# Shaping a nanobody interface against a Halobacillus IDEAL domain-containing protein

The target was an IDEAL domain-containing protein from Halobacillus.

Target sequence: MGHCLYVIKPFRYERFNAGCGCHKTIRFEKGQRLYVLNDPFYIESHGWNVSVQTESEEPFNMSARFIDELYQKRVLMTWMDVELQLNYQAYKIDQALHVRDEGLFQMYTKAYKQMKNLYTHEAVSEGSKS

Starting nanobody: QVQLQESGGGLVQAGGSLRLSCAASGSTLGLYSMGWYRQAPGKQRELVAHSTSFGLNYYADSVKGRFTISRDNAKNTVYLQMNSLKPEDTAVYYCNARFSEDDLGAKDYWGQGTQVTVSS

Structure prediction before any mutation:
């Protein structure tokens, strides 16, 4: 069973594609999803890797350690992490309303909407959303 | 400030099974990458099994299909289920917890180790 990770902070990944003999920079923007397609496997001289896929490209390999470091630094989040963050933000919005802090209200409302868009993209329906 | 304590080691005959436990105190393991390493006399410490902080698990080729790493976050404990044990699995087994935070670098924590001896 694969994992879906949400990009919370932009990052870049550079890879060499021996098939085309080119060096490719892949940019991940906030709101994109990264699908981990398999369990890690060992590549001689490159260590443990997984196959990953964005929504619009063919799968490619990425270091399991690199992904884990990005997760620990909150650059990537799981669906459960996103859900917990939404709950926290909703709480902060309520607090800002209670104390009439317009700045905090606008800040957390903006953050909530951005995070909610990640969650809404996980809501699967037939072709009605594609 | 994480303290790790392994248990469950011992003497077992080839083909047998053991389950190692690594209980943590001082912090929640759910934030950490966890690993099991082993060191036989005269050899370097080697990775046995690893669990990333988001739940991907992987194994050294020599134990793949026989060993399973797992977590119980409610008990703040990591396990290594070892099946079909071989004499070559004889070693001291160590639990490791690793966390990378901001640009301060990674922090590694190690247990004291537990001996596993597999007799032929």
């Amino acid at each position: 069973m694969g994992h879906c990770l949400y990009v919370i902070k932009p990052f870049r990944y550079e890879r060499f594609n021996a098939g085309c003999g080119c060096h490719k920079t892949i940019r991940f923007e906030k709101g994109q999803r990264l699908y981990v397609l398999n369990d890690p496997f060992y590549i001689e001289s490159h260590g443990w890797n997984v196959s990953v896929q964005t929504e619009s490209e063919e799968p490619f390999n990425m270091s399991a350690r690199f992904i884990d470091e990005l997760y620990q630094k909150r650059v990537l989040m799981t669906w459960m992490d996103v859900e917990l963050q939404l709950n926290y933000q909703a709480y902060k919005i309520d607090q800002a309303l209670h104390v009439r802090d317009e700045g905090l209200f606008q800040m957390y409302t903006k953050a909530y909407k951005q995070m909610k868009n990640l969650y809404t993209h996980e809501a699967v329906s037939e072709g009605s959303k594609s | 400030q994480v303290q790790l304590q392994e248990s469950g080691g011992g003497l077992v005959q080839a083909g047998g099974s053991l389950r190692l436990s690594c209980a943590a105190s001082g912090s929640t393991l759910g934030l950490y990458s966890m690993g099991w390493y082993r060191q036989a006399p005269g050899k370097q410490r080697e990775l046995v099994a690893h669990s990333t902080s988001f739940g991907l698990n992987y194994y050294a080729d020599s134990v793949k299909g026989r060993f399973t790493i797992s977590r119980d976050n409610a008990k703040n404990t990591v396990y290594l289920q070892m099946n079909s044990l071989k004499p070559e699995d004889t070693a001291v087994y160590y639990c490791n917890a690793r966390f990378s935070e901001d640009d301060l670098g990674a922090k590694d924590y190690w247990g004291q180790g537990t001996q596993v001896t597999v007799s032929s």

All structures and outcomes described here were predicted by computation, and none was measured in an experiment.

## CDR2 and the target helix around D68

The first mutant, T52K in the nanobody's CDR2 (numbered sequentially along the chain), was expected to reduce affinity sharply. In the parent, the best design at any given stage, T52 rested against target D68. Lysine might seem a natural partner for aspartate, but the mutant could not be placed reliably on the target. Its long side chain probably did not fit where the compact threonine had.

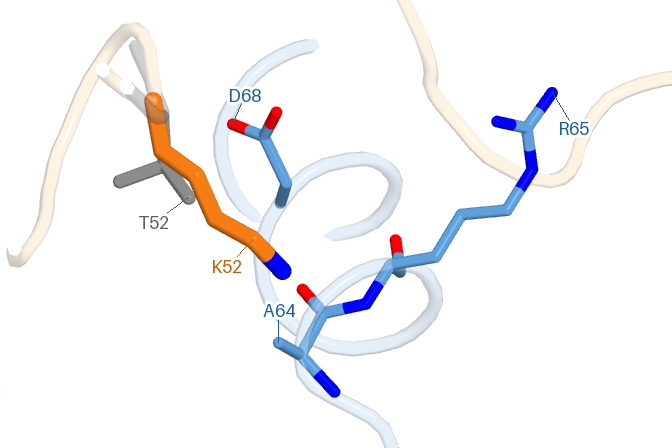
T52K laid onto the parent's pose near target A64, R65 and D68, with the old side chain in gray, the new one in orange and target residues in blue. Only one of the repeated predictions is pictured each time, with dashes for its possible hydrogen bonds; the text counts only contacts that most of the models share.

F54L+S100L+E101G was expected to reduce affinity. The parent's F54 lay against target L5, I67, D68 and Y71. In CDR3, S100 made a backbone hydrogen bond to target Q72, while E101 had no stable partner. No dependable binding mode emerged, and the loss could not be assigned to any one of the three mutations.

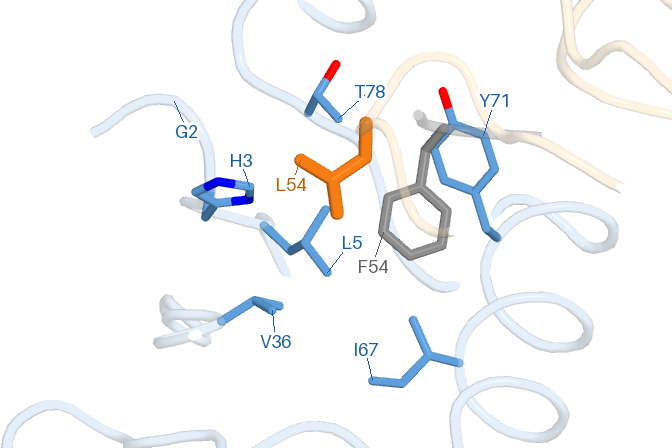
F54L beside target residues including H3, L5, I67 and Y71.

For S53H, the prediction was reduced affinity. The nanobody's S53 had hydrogen-bonded to target D68 through both backbone and side chain while touching target Y71 and Q72. Histidine left the pose uncertain, perhaps because its bulky ring could not reproduce the short-range bond of a serine hydroxyl.

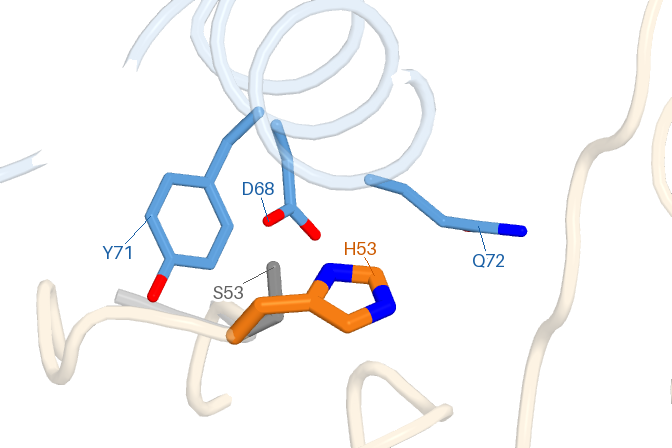
S53H with target D68, Y71 and Q72.

S53Q, at the same position, was also expected to reduce affinity. Glutamine can donate a hydrogen bond, but its amide lies farther from the backbone than serine's hydroxyl, and again no clear pose was found. In this parent, both larger residues seemed to disturb the bonds to target D68 without compensation.

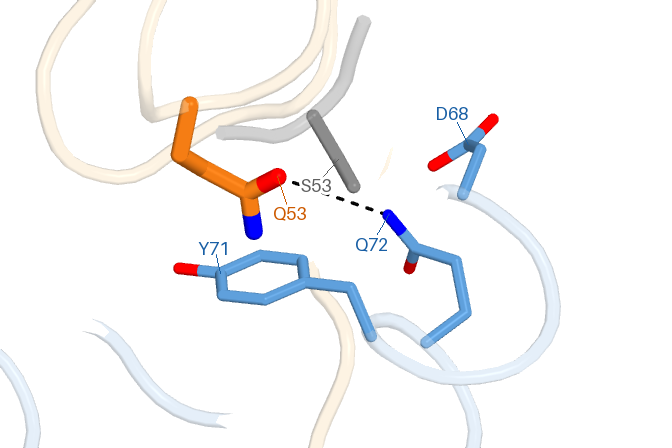
S53Q with target D68, Y71 and Q72.

## The loops facing target Y71 and Q72

L31R+G55Y+Y59S was expected to leave affinity about unchanged. In CDR1, L31 had only grazed target Q72, whereas R31 made a backbone hydrogen bond to it and also bonded to the backbone of target Y71. However, the arginine brought a positive charge close to target R74. In CDR2, Y55 lost glycine's faint contact with target H3, S59 brushed target W48 as tyrosine had, and F54 no longer touched target D68. Gains and losses may have cancelled, and the starting design remained the parent.

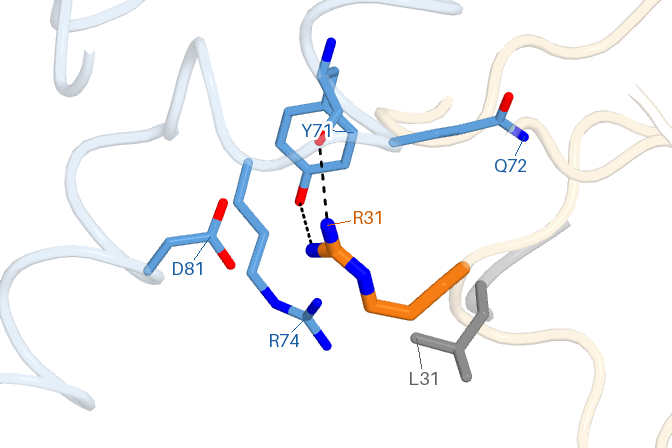
L31R near target Y71, Q72, R74 and D81.

The pair S53Q+S100L was expected to enhance affinity. The nanobody shifted, and Q53 gave up serine's bonds to target D68 to pack against target Y71 and hydrogen-bond with it. L100 traded a backbone hydrogen bond to target Q72 for packing against both Y71 and Q72. Elsewhere, nanobody H50 bonded to target D68, and F54 gained packing and a backbone hydrogen bond with target H3. Nanobody R98 moved away from the like-charged target R65, while F54 lost contact with target D68 and Y58 with target P40.

Since S53Q alone had been unfavorable, S100L made the difference in this background, plausibly by supporting a pose in which glutamine had a partner. It had not been enough alongside F54L+E101G, so its value appeared to depend on context. The double mutant became the parent.

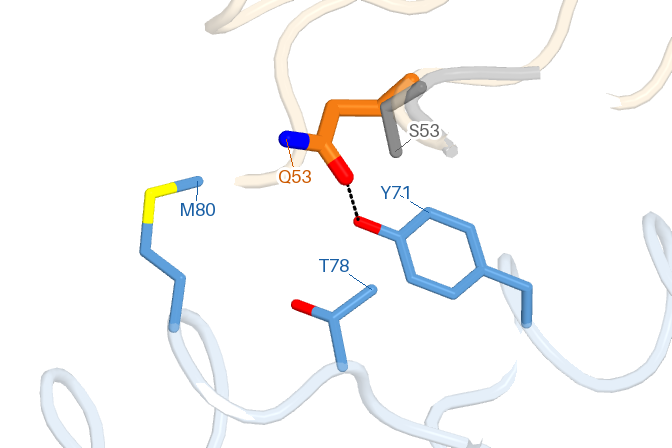
S53Q near target Y71, T78 and M80, with the earlier nanobody laid onto the new pose.

Made on that parent, L29S+S33G+F54L was expected to enhance affinity. Position 29 had no steady target contact before or after, and G33 lost serine's light touch on target Y71. L54 kept the backbone hydrogen bond to target H3 and the packing with H3, L5 and Y71, losing only target T78.

The pose moved again. Nanobody Y32 settled against target D68, T52 hydrogen-bonded to that aspartate, and framework residue L47 met target W48. In exchange, the hydrogen bonds from H50 to target D68 and from Q53 to target Y71 disappeared, as did the contact of L56 with target A64. Smaller side chains may have let the loops reseat, although no mutation was isolated and F54L had earlier been part of an unfavorable combination. All three were carried forward.

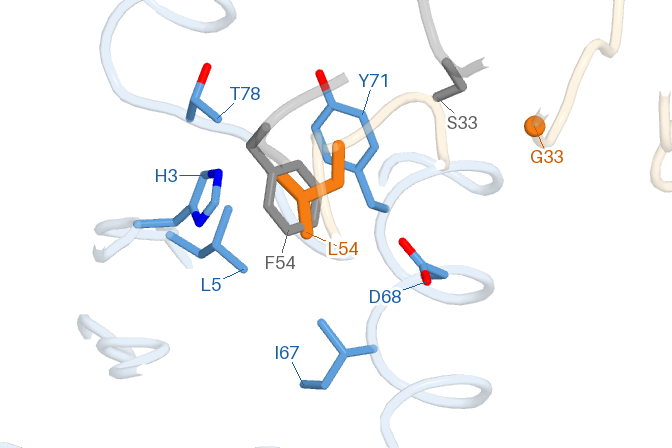
F54L and S33G with target H3, L5, I67, D68, Y71 and T78.

## Around the hydrophobic patch and the helix's charged face

Y32G+L54Y+L100F was expected to reduce affinity greatly. It removed the ring that Y32 laid against target D68 and put aromatic rings in place of two leucines, L54 at the patch around target L5 and Y71, and L100 at target Q72. The complex could not be modelled with confidence. Lost packing, crowding or both could have been responsible.

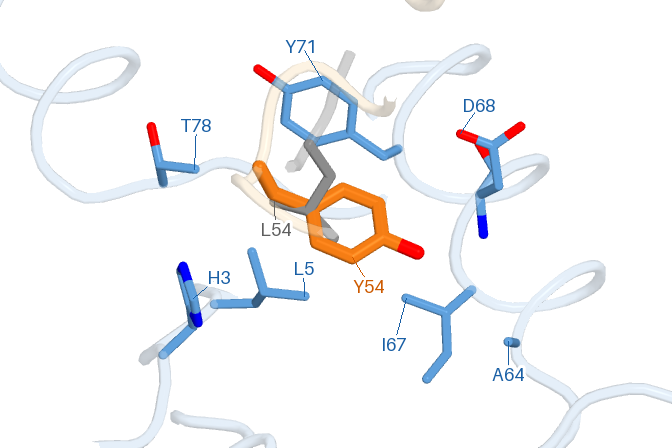
L54Y among target residues including H3, L5, I67 and Y71.

A large reduction in affinity was also predicted for Y32R+N57E. In the parent, Y32 touched target D68 and N57 made a backbone hydrogen bond to target D39, but the mutant had no settled pose. Glutamate may have been repelled by D39. Arginine, though complementary to D68, gave up the aromatic ring and faced a helix that also carried the target's positive R65.

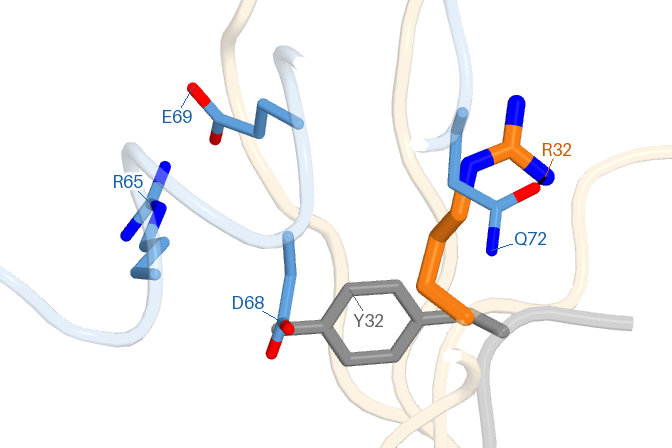
Y32R near target R65, D68, E69 and Q72.

## From target P40 and W48 across to the helix

The single mutation L56I was expected to reduce affinity steeply. The nanobody's L56 had packed against target P40 and D68, and its isomer yielded no trustworthy pose. Isoleucine is similarly hydrophobic but branches closer to the backbone, suggesting that shape mattered here as well as hydrophobicity.

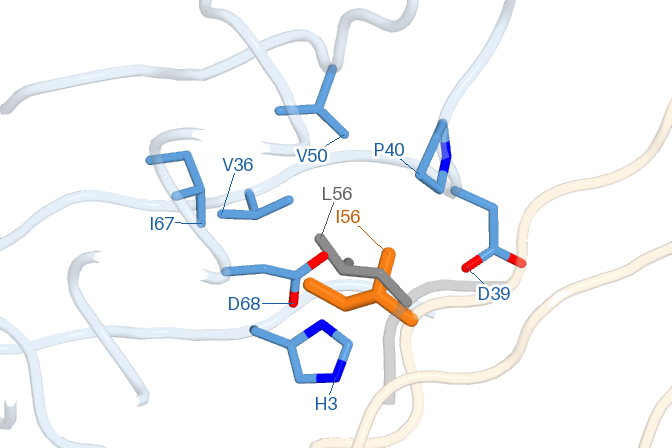
L56I laid onto the parent's pose near target residues including V36, P40, I67 and D68.

With L54I+L56F+N57K, affinity was expected to fall. F56 reached more of the target than leucine had, adding V36, V50, A64 and I67 to P40 and D68. Meanwhile, I54 kept target L5 and Y71 but lost both packing and the backbone hydrogen bond with target H3. K57 only skimmed target D39 and P40, without asparagine's backbone bond. These losses may have outweighed the broader hydrophobic contact, though the effect of F56 alone remained unknown.

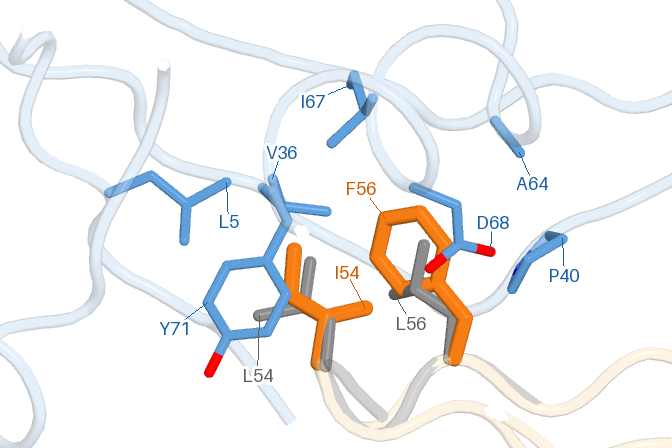
L56F and L54I with target L5, V36, P40, A64, I67, D68 and Y71.

L31P+T52Q was expected to reduce affinity by a wide margin. The parent's L31 made a backbone hydrogen bond to target Q72, and T52 both touched and hydrogen-bonded to target D68. The mutant's placement was uncertain. Proline could have distorted CDR1, while glutamine, like lysine before it, may have been too long for position 52.

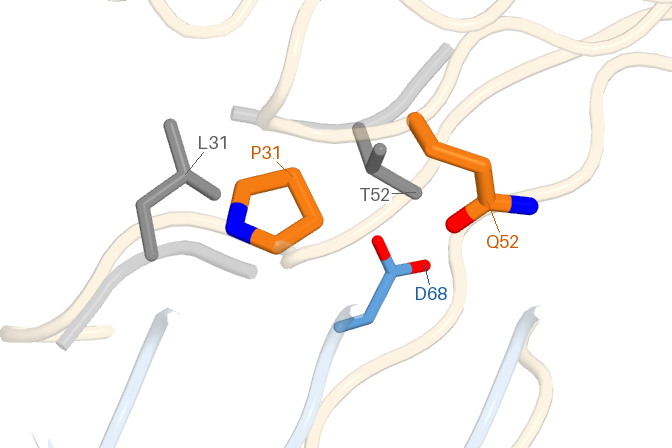
T52Q and L31P with target D68.

Next came L31G+Y58F, which was expected to reduce affinity strongly. The parent's Y58 lay against target P40, W48, A64 and R65, and hydrogen-bonded to target D68 and the backbone of A64. Phenylalanine retained the ring but lacked the hydroxyl suited to those bonds, and glycine may have loosened CDR1 where it met target Q72. No reliable pose was available to help separate these explanations.

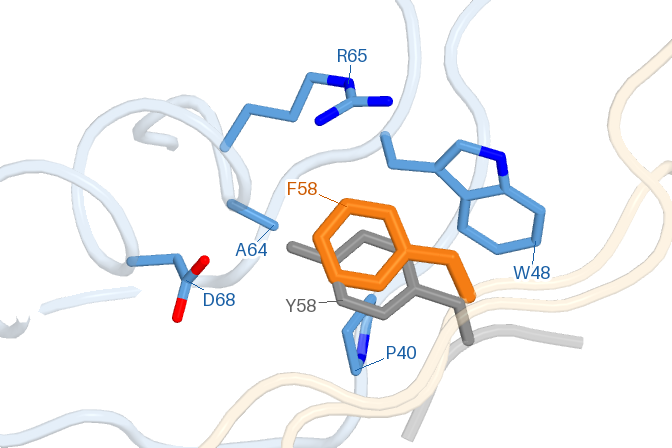
Y58F with target P40, W48, A64, R65 and D68.

For L56S+Y58Q+Y59N, the expectation was much lower affinity. Polar side chains replaced L56 and Y58, which had both covered target P40, along with Y59, which had only brushed target W48. The mutant found no convincing pose, plausibly because serine and glutamine offered too little nonpolar surface to the target's proline and tryptophan rings.

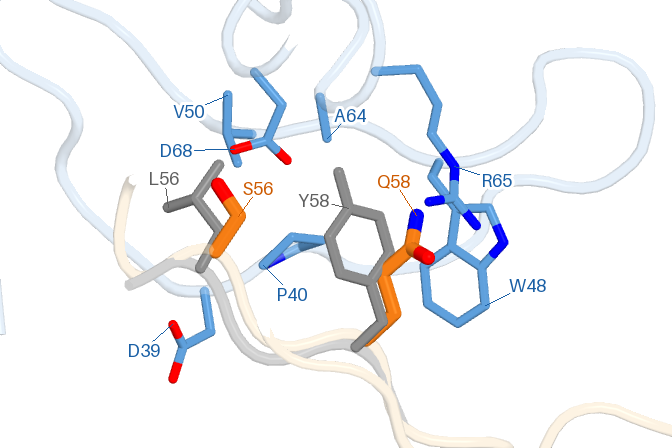
L56S and Y58Q laid onto the parent's pose near target residues including P40, W48, A64 and D68.

## CDR3 beyond the contact surface

L104G was expected to enhance affinity. Neither leucine nor glycine at this CDR3 position made a steady contact with the target. Elsewhere, nanobody L54 lost its backbone hydrogen bond to target H3, and Y58 stopped touching target R65, so the contacts did not explain the gain. The mutation was kept.

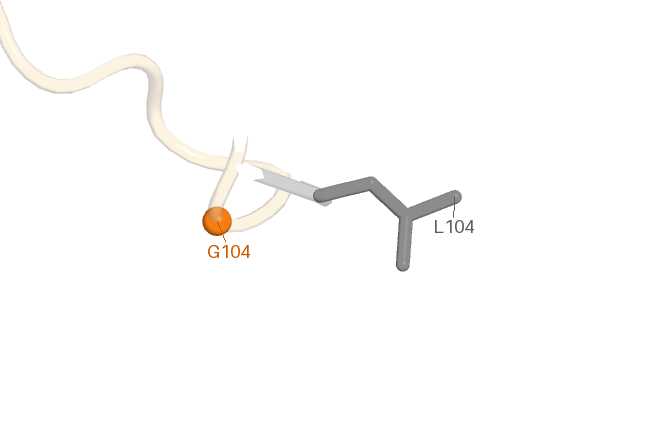
L104G, with no target residue close enough to be drawn.

## The interface as a whole

The best design carried L29S+S33G+S53Q+F54L+S100L+L104G. Together, these mutations were expected to enhance affinity greatly over the starting nanobody, and the interface was modelled with confidence.

Final nanobody: QVQLQESGGGLVQAGGSLRLSCAASGSTSGLYGMGWYRQAPGKQRELVAHSTQLGLNYYADSVKGRFTISRDNAKNTVYLQMNSLKPEDTAVYYCNARFLEDDGGAKDYWGQGTQVTVSS

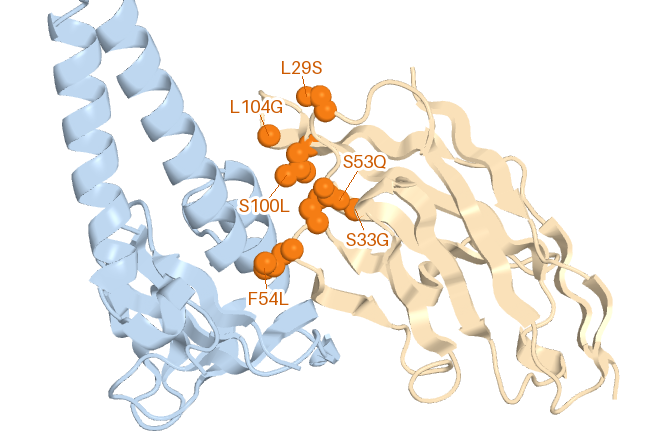
The whole final complex, with the target in pale blue, the nanobody in pale orange and the side chains that differ from the start as orange spheres.

The predictions favored a binder that surrounded target D68 with neutral side chains: hydroxyl-bearing T52 and Y58 for hydrogen bonds, and Y32 and L56 for packing. Nonpolar contacts flanked this center, with L54 on target L5 and Y71, L56 and Y58 on target P40, and Y58 and L47 on target W48. Backbone hydrogen bonds tied nanobody G30 and L31 to target Q72, and N57 to target D39. Leucine at position 100, also against Q72, was favored together with Q53, and glycine was preferred to leucine at position 104. Nanobody R98 ended up near target R65, a possible repulsion that no mutation at that position tested.

The predictions argued against long side chains at position 52, isoleucine at 56, and enlarging position 53 on its own. They also disfavored combinations that removed the ring of Y32 or the hydroxyl of Y58, placed a charge at 57, or put glycine or proline at 31. Overall, they favored compact hydrogen-bond donors and closely fitting leucines and tyrosines over added charge or bulk.